Designing a minibinder against a Clostridium ATP-cone protein

A tyrosine stands out from a helix of the target, an ATP-cone domain-containing protein from Clostridium, offering a ring to lean against and a hydroxyl for hydrogen bonds. Further along that helix, glutamates mingle with nonpolar side chains. The starting design, a 93-residue minibinder, covers this surface with its second and fourth helices. All structures and outcomes described here are computed predictions, and none has been tested in the laboratory.

Target sequence: MKFIKKNGNVVSFEPSKIKTSVENAGSDVDIQLNSKELELIVSDVESILISLSREITTGYEVRSIVVEALIKYGYKSIAKSYMLNIL

Starting binder sequence: NLSFDQLEALIRAAIPDPEVANELLEVFRKFFEDLGGEGALGLTVQEAEQIIQEVVAEAKREGMDDDQLAARIYKRLMTAMKEKLEEALRANQ

Each mutant is built from the running best, initially the starting design, and compared with it. Every mutation is in the binder.

What happens with tryptophan in place of Val27, in the second helix? Predicted affinity rises sharply, and this mutant becomes the running best. Valine touches the target's Met83, while the much larger indole reaches Val67 as well, taking over that contact from the binder's Tyr74. Fuller coverage of this nonpolar patch is the likely benefit. The binder's Lys82 also gains a salt bridge to the target's Glu61.

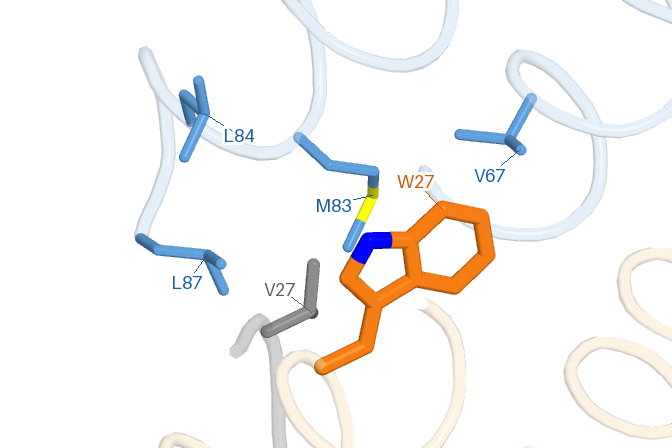
Tryptophan (orange) in place of Val27 (gray), with the target's Val67, Met83, Leu84 and Leu87 in blue. Each close-up shows one of several predicted models, with close polar atoms joined by dashes; some don't hold up in repeat predictions, and the text doesn't count them.

How does tryptophan in place of Lys30, a turn further along, fare? It ranks far lower and is dropped. Lysine rests against the target's Leu87, but the mutant cannot be placed on the target with confidence, so there are no reliable new contacts to explain the result.

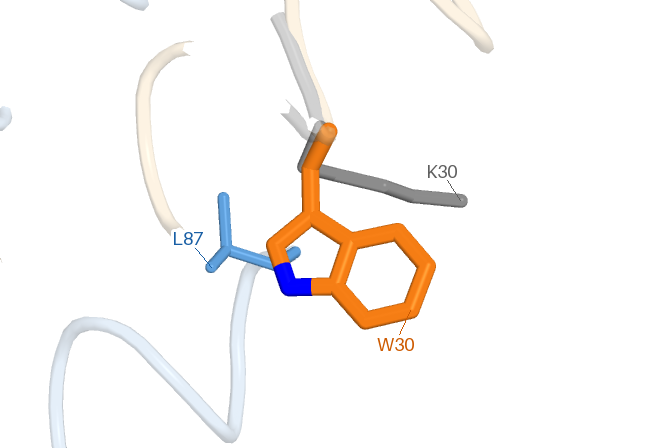
Tryptophan in place of Lys30, overlaid on the earlier design's pose beside the target's Leu87.

What about isoleucine in place of Phe31 together with arginine in place of Lys75? The pair outperforms the running best in silico, and both mutations are carried forward. Isoleucine keeps the contact with the target's Tyr60, and arginine, on the fourth helix, keeps those with the target's Ser64 and Ile65 and the salt bridge to Glu68. The binder's Leu35, Ala71 and Tyr74 now meet the target's Tyr60, Ile71 and Val67 respectively, though its Asp65 loses a salt bridge to the target's Lys76. The helices may sit more snugly, but neither mutation can be credited alone.

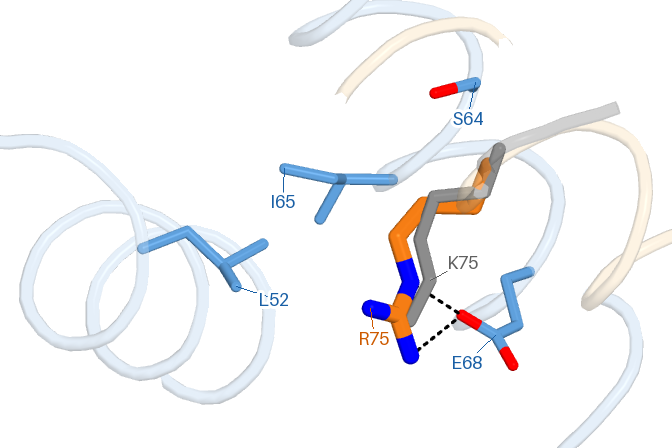
Arginine in place of Lys75, with the target's Leu52, Ser64, Ile65 and Glu68.

What follows from alanine in place of Met78, in the fourth helix? Predicted affinity falls steeply, so methionine stays. Its long, flexible side chain lies against the target's Tyr60 and Ser64, which alanine only grazes, and the binder's Lys82 loses its salt bridge to the target's Glu61. The mutation probably leaves a hollow in the middle of the interface.

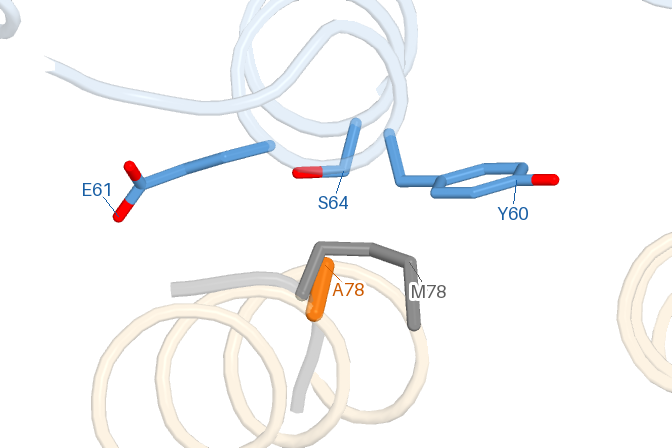
Alanine in place of Met78, with the target's Tyr60, Glu61 and Ser64.

Where does tryptophan in place of Leu35, in the second helix, rank? It ranks lower, and leucine is kept. Like leucine, tryptophan touches the target's Tyr60, and it adds a hydrogen bond there and a contact with Lys6. However, the binder's Ala71, Tyr74 and Leu85 lose touch with the target's Ile71, Val67 and Ile4. The bulky ring may win its local contacts by unsettling the fourth helix.

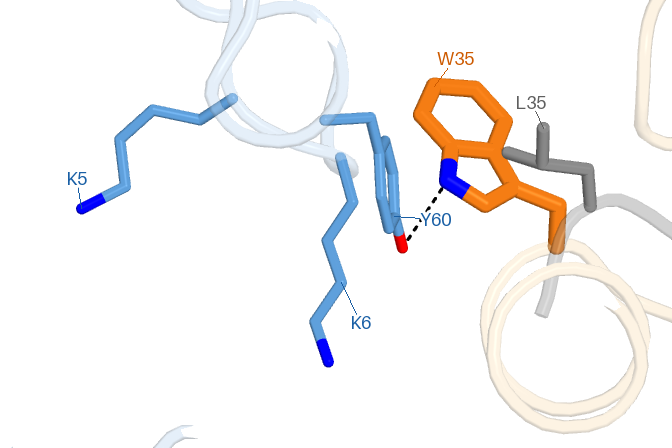
Tryptophan in place of Leu35, with the target's Lys5, Lys6 and Tyr60.

And lysine in place of Leu35? Predicted affinity is about the same, so leucine remains. Lysine still lies against the target's Tyr60, presumably using its hydrocarbon stem much as leucine does. The binder's Asp34 loses its hydrogen bond to that tyrosine and its Tyr74 leaves the target's Val67, at no evident cost.

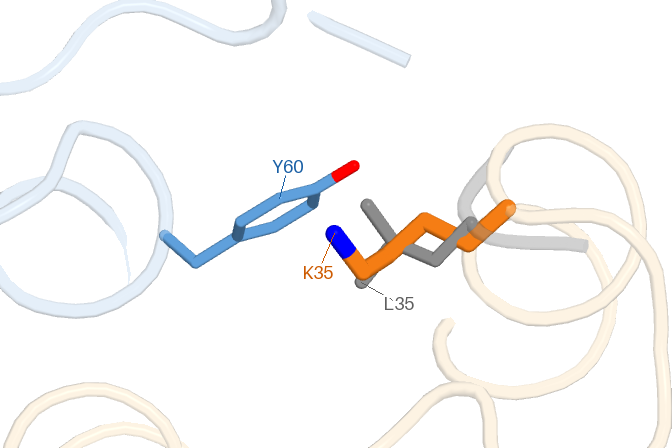
Lysine in place of Leu35, beside the target's Tyr60.

What does methionine in place of Gln68, early in the fourth helix, do? The mutant ranks level with the running best and is not adopted. Glutamine contacts the target's Ile71, and methionine reaches Lys72 too. An extra contact at the rim of the site seems to be worth little.

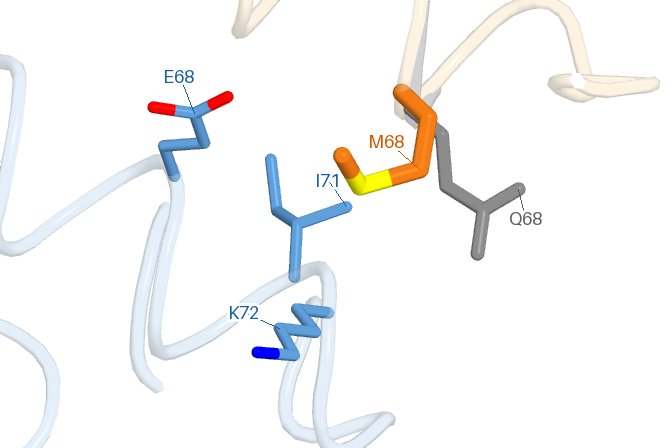
Methionine in place of Gln68, with the target's Glu68, Ile71 and Lys72.

How does the design respond to leucine in place of Tyr74? It underperforms in silico, so tyrosine stays. From the fourth helix, the ring spans the target's Ser64, Val67 and Met83, whereas leucine reaches only Ser64, which the binder's Arg75 no longer touches. New contacts elsewhere, including a salt bridge from the binder's Glu86 to the target's Arg54, do not make up the difference. Leucine probably lacks the reach and flat face that suit this spot.

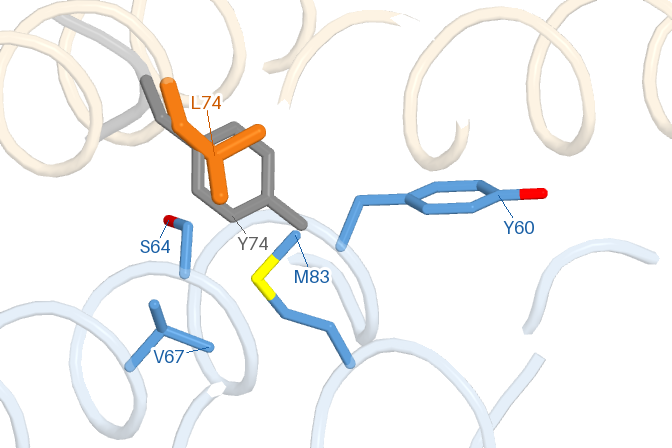
Leucine in place of Tyr74, with the target's Tyr60, Ser64, Val67 and Met83.

What comes of threonine in place of Lys82, later in the same helix? Predicted affinity increases, making this the new running best. Both side chains contact the target's Thr57, Thr58 and Glu61, but threonine trades the salt bridge with Glu61 for a hydrogen bond to Thr58. The binder's Glu83 also meets the target's Arg54, while its Glu86 parts from the target's Ile56. A short polar side chain may fit against the target's strand more easily than a long, mobile one.

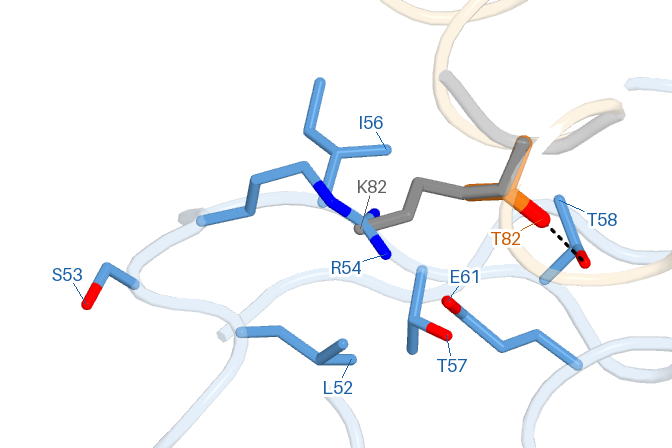
Threonine in place of Lys82, with target residues including Arg54, Thr57, Thr58 and Glu61.

What about tyrosine in place of Thr82? Predicted affinity decreases, and threonine is retained. Tyrosine stretches across the target's Arg54, Ile56, Thr57 and Thr58 and hydrogen bonds to the backbone of Ile56, but gives up the bond to Thr58 and the contact with Glu61. The binder's Glu83 and Glu86 lose the target's Arg54, and its Arg75 loses the target's Ser64, suggesting that the ring crowds this end of the interface.

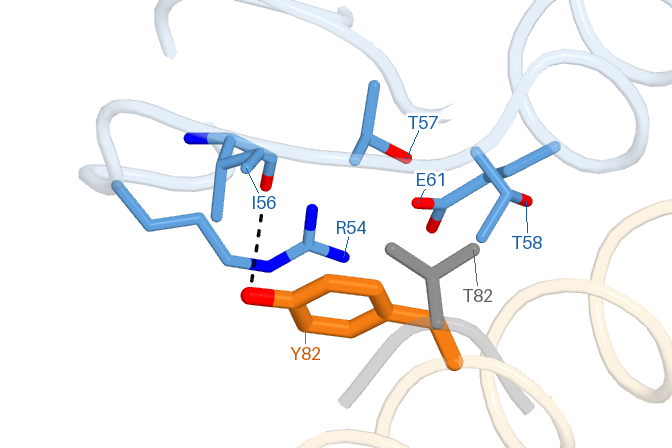
Tyrosine in place of Thr82, with the target's Arg54, Ile56, Thr57, Thr58 and Glu61.

How does valine in place of Arg75 compare? It performs about equally in silico, and arginine stays. Valine keeps the contacts with the target's Ser64, Ile65 and Glu68 but cannot form the salt bridge to Glu68. That bridge appears dispensable, perhaps because the binder's Arg72 pairs with the same glutamate.

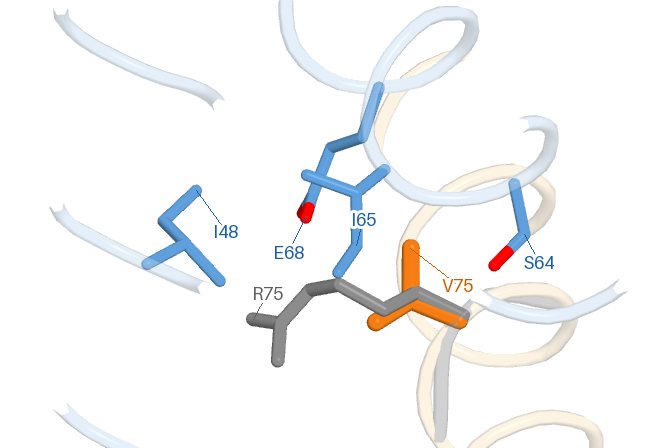
Valine in place of Arg75, with the target's Ile48, Ser64, Ile65 and Glu68.

What is the effect of histidine in place of Thr79, one turn along? Predicted affinity holds steady, and the mutation is set aside. Histidine preserves threonine's hydrogen bond to the target's Glu61 and adds another to Arg54, while the binder's Glu83 loses its contact with that arginine. Gain and loss may cancel.

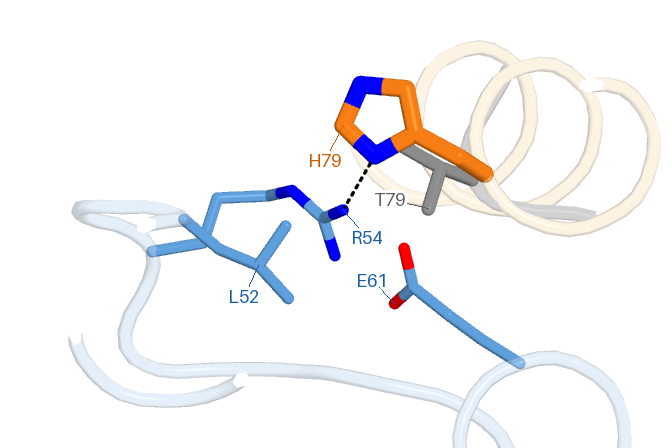
Histidine in place of Thr79, with the target's Leu52, Arg54 and Glu61.

Where does lysine in place of Gln68 land? It ranks about the same, so glutamine remains. Glutamine rests on the target's Ile71, while lysine only brushes Ile71 and Lys72. Since neither more contact nor less moves the ranking, this position seems to contribute little.

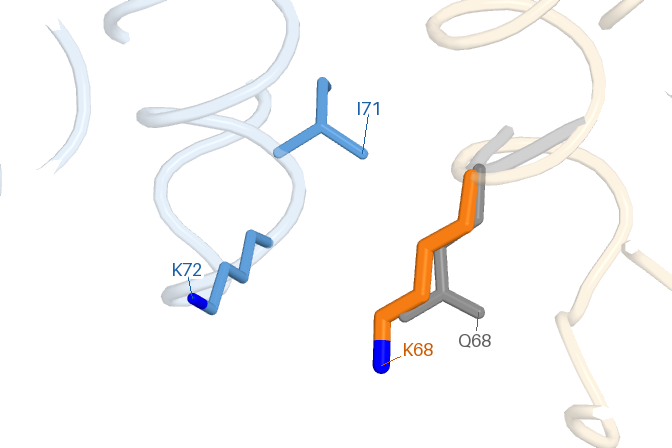
Lysine in place of Gln68, with the target's Ile71 and Lys72.

What happens with alanine in place of Arg72 and serine in place of Tyr74? Predicted affinity falls, and neither is kept. Alanine forfeits the salt bridge to the target's Glu68, and serine loses the target's Val67 and Met83 and scarcely reaches Ser64. The binder's Ala71 also leaves the target's Ile71, although its Trp27 and Asp65 pick up the target's Arg63 and Lys76. Losing the ring is a plausible cause, given the leucine result, but the two effects cannot be separated.

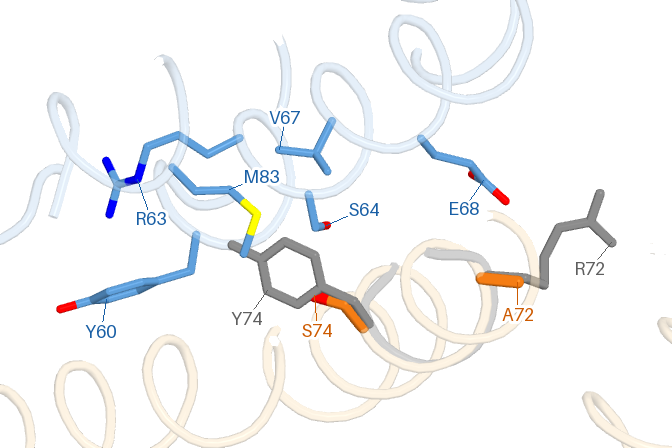
Serine in place of Tyr74 and alanine in place of Arg72, with target residues including Ser64, Val67, Glu68 and Met83.

How does tyrosine in place of Glu23, in the second helix, fare? Predicted affinity is essentially unchanged, and glutamate stays. Tyrosine still lies against the target's Lys80 but cannot make glutamate's salt bridge, and the binder's Trp27 slips off the target's Leu87. Charge pairs at an interface's edge often add little because water competes for them, which may apply here.

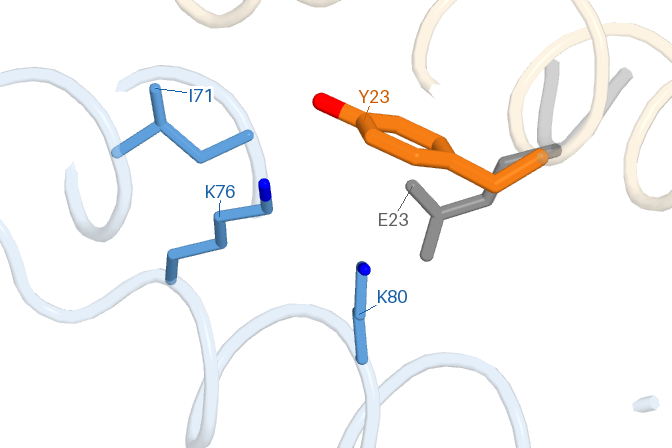
Tyrosine in place of Glu23, with the target's Ile71, Lys76 and Lys80.

What does leucine in place of Met81, in the fourth helix, do? It roughly matches the running best in silico and is not carried forward. Both residues touch the target's Tyr60, so one medium-sized nonpolar side chain apparently stands in for the other.

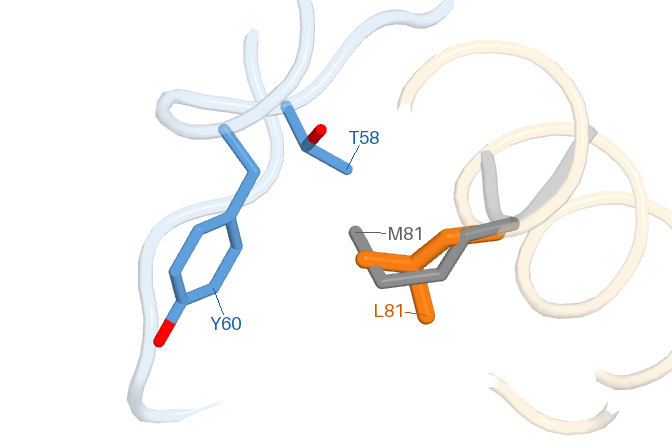
Leucine in place of Met81, with the target's Thr58 and Tyr60.

And valine in place of Ala14, in the first helix? The ranking hardly moves, and alanine is kept. Neither residue makes lasting contact with the target, which probably accounts for the result.

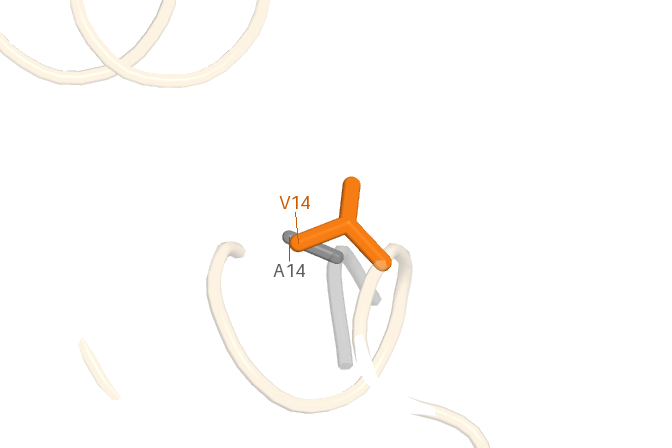
Valine in place of Ala14, with no target residue near enough to be drawn.

What follows from methionine in place of Ile31 together with proline in place of Arg72? Predicted affinity decreases greatly, and both are discarded. Methionine keeps the contact with the target's Tyr60, but proline loses the salt bridge to the target's Glu68 and hardly reaches it. The binder's Asp34 loses its hydrogen bond to Tyr60, and its Asp67 and Ala71 no longer nestle against the target's Lys76 and Ile71. Proline lacks the backbone hydrogen that helices rely on and may distort the fourth helix, though a part for methionine cannot be excluded.

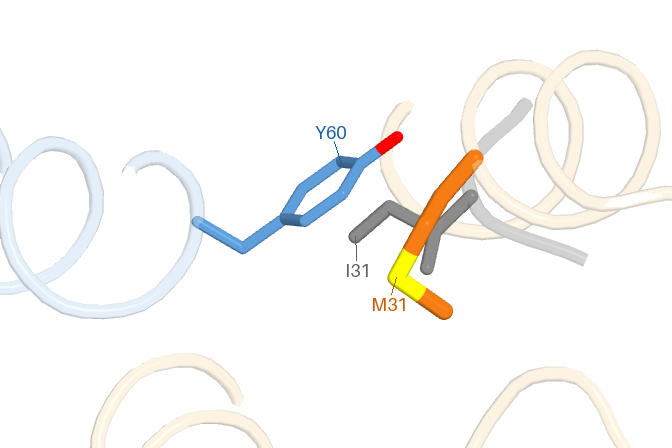
Methionine in place of Ile31, beside the target's Tyr60.

How does phenylalanine in place of Tyr74 compare? The two rank about equally, and tyrosine stays. Phenylalanine holds the target's Ser64 and Met83 while letting go of Val67. Set beside the leucine mutant, this suggests that the ring matters more than its hydroxyl.

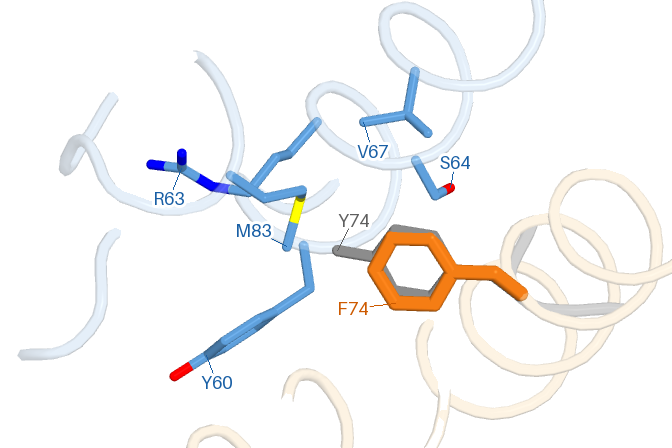
Phenylalanine in place of Tyr74, with target residues including Ser64, Val67 and Met83.

The best design overall has tryptophan in place of Val27, isoleucine in place of Phe31, arginine in place of Lys75 and threonine in place of Lys82. It ranks far higher than the starting design, and its interface is predicted with confidence.

Final binder sequence: NLSFDQLEALIRAAIPDPEVANELLEWFRKIFEDLGGEGALGLTVQEAEQIIQEVVAEAKREGMDDDQLAARIYRRLMTAMTEKLEEALRANQ

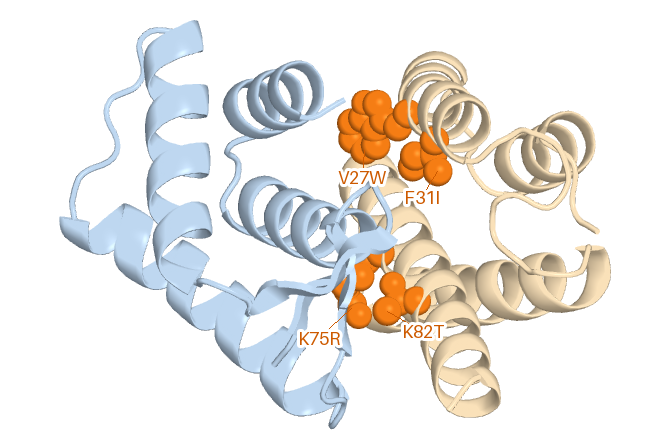
The final complex, with the target in pale blue, the binder in pale orange and the side chains that differ from the start as orange spheres.

Against this target, the predictions favor a well-filled nonpolar center. That means a large aromatic side chain at binder position 27 over the target's Val67 and Met83, tyrosine or phenylalanine at 74 against the target's Ser64 and Met83, and a long side chain such as methionine at 78 beside the target's Tyr60. Medium-sized side chains at binder positions 31, 35 and 81 complete the collar around that tyrosine. At 82, the predictions favor a small polar residue, threonine, that hydrogen bonds to the target's Thr58.

Binder positions 23, 68, 75 and 79 tolerate the substitutions tried, even when a salt bridge is lost. The binder's Arg72 is sensibly kept, though it is never changed alone. The predictions argue against shrinking positions 74 or 78, against tryptophan at 30 or 35 and tyrosine at 82, and probably against proline within the fourth helix.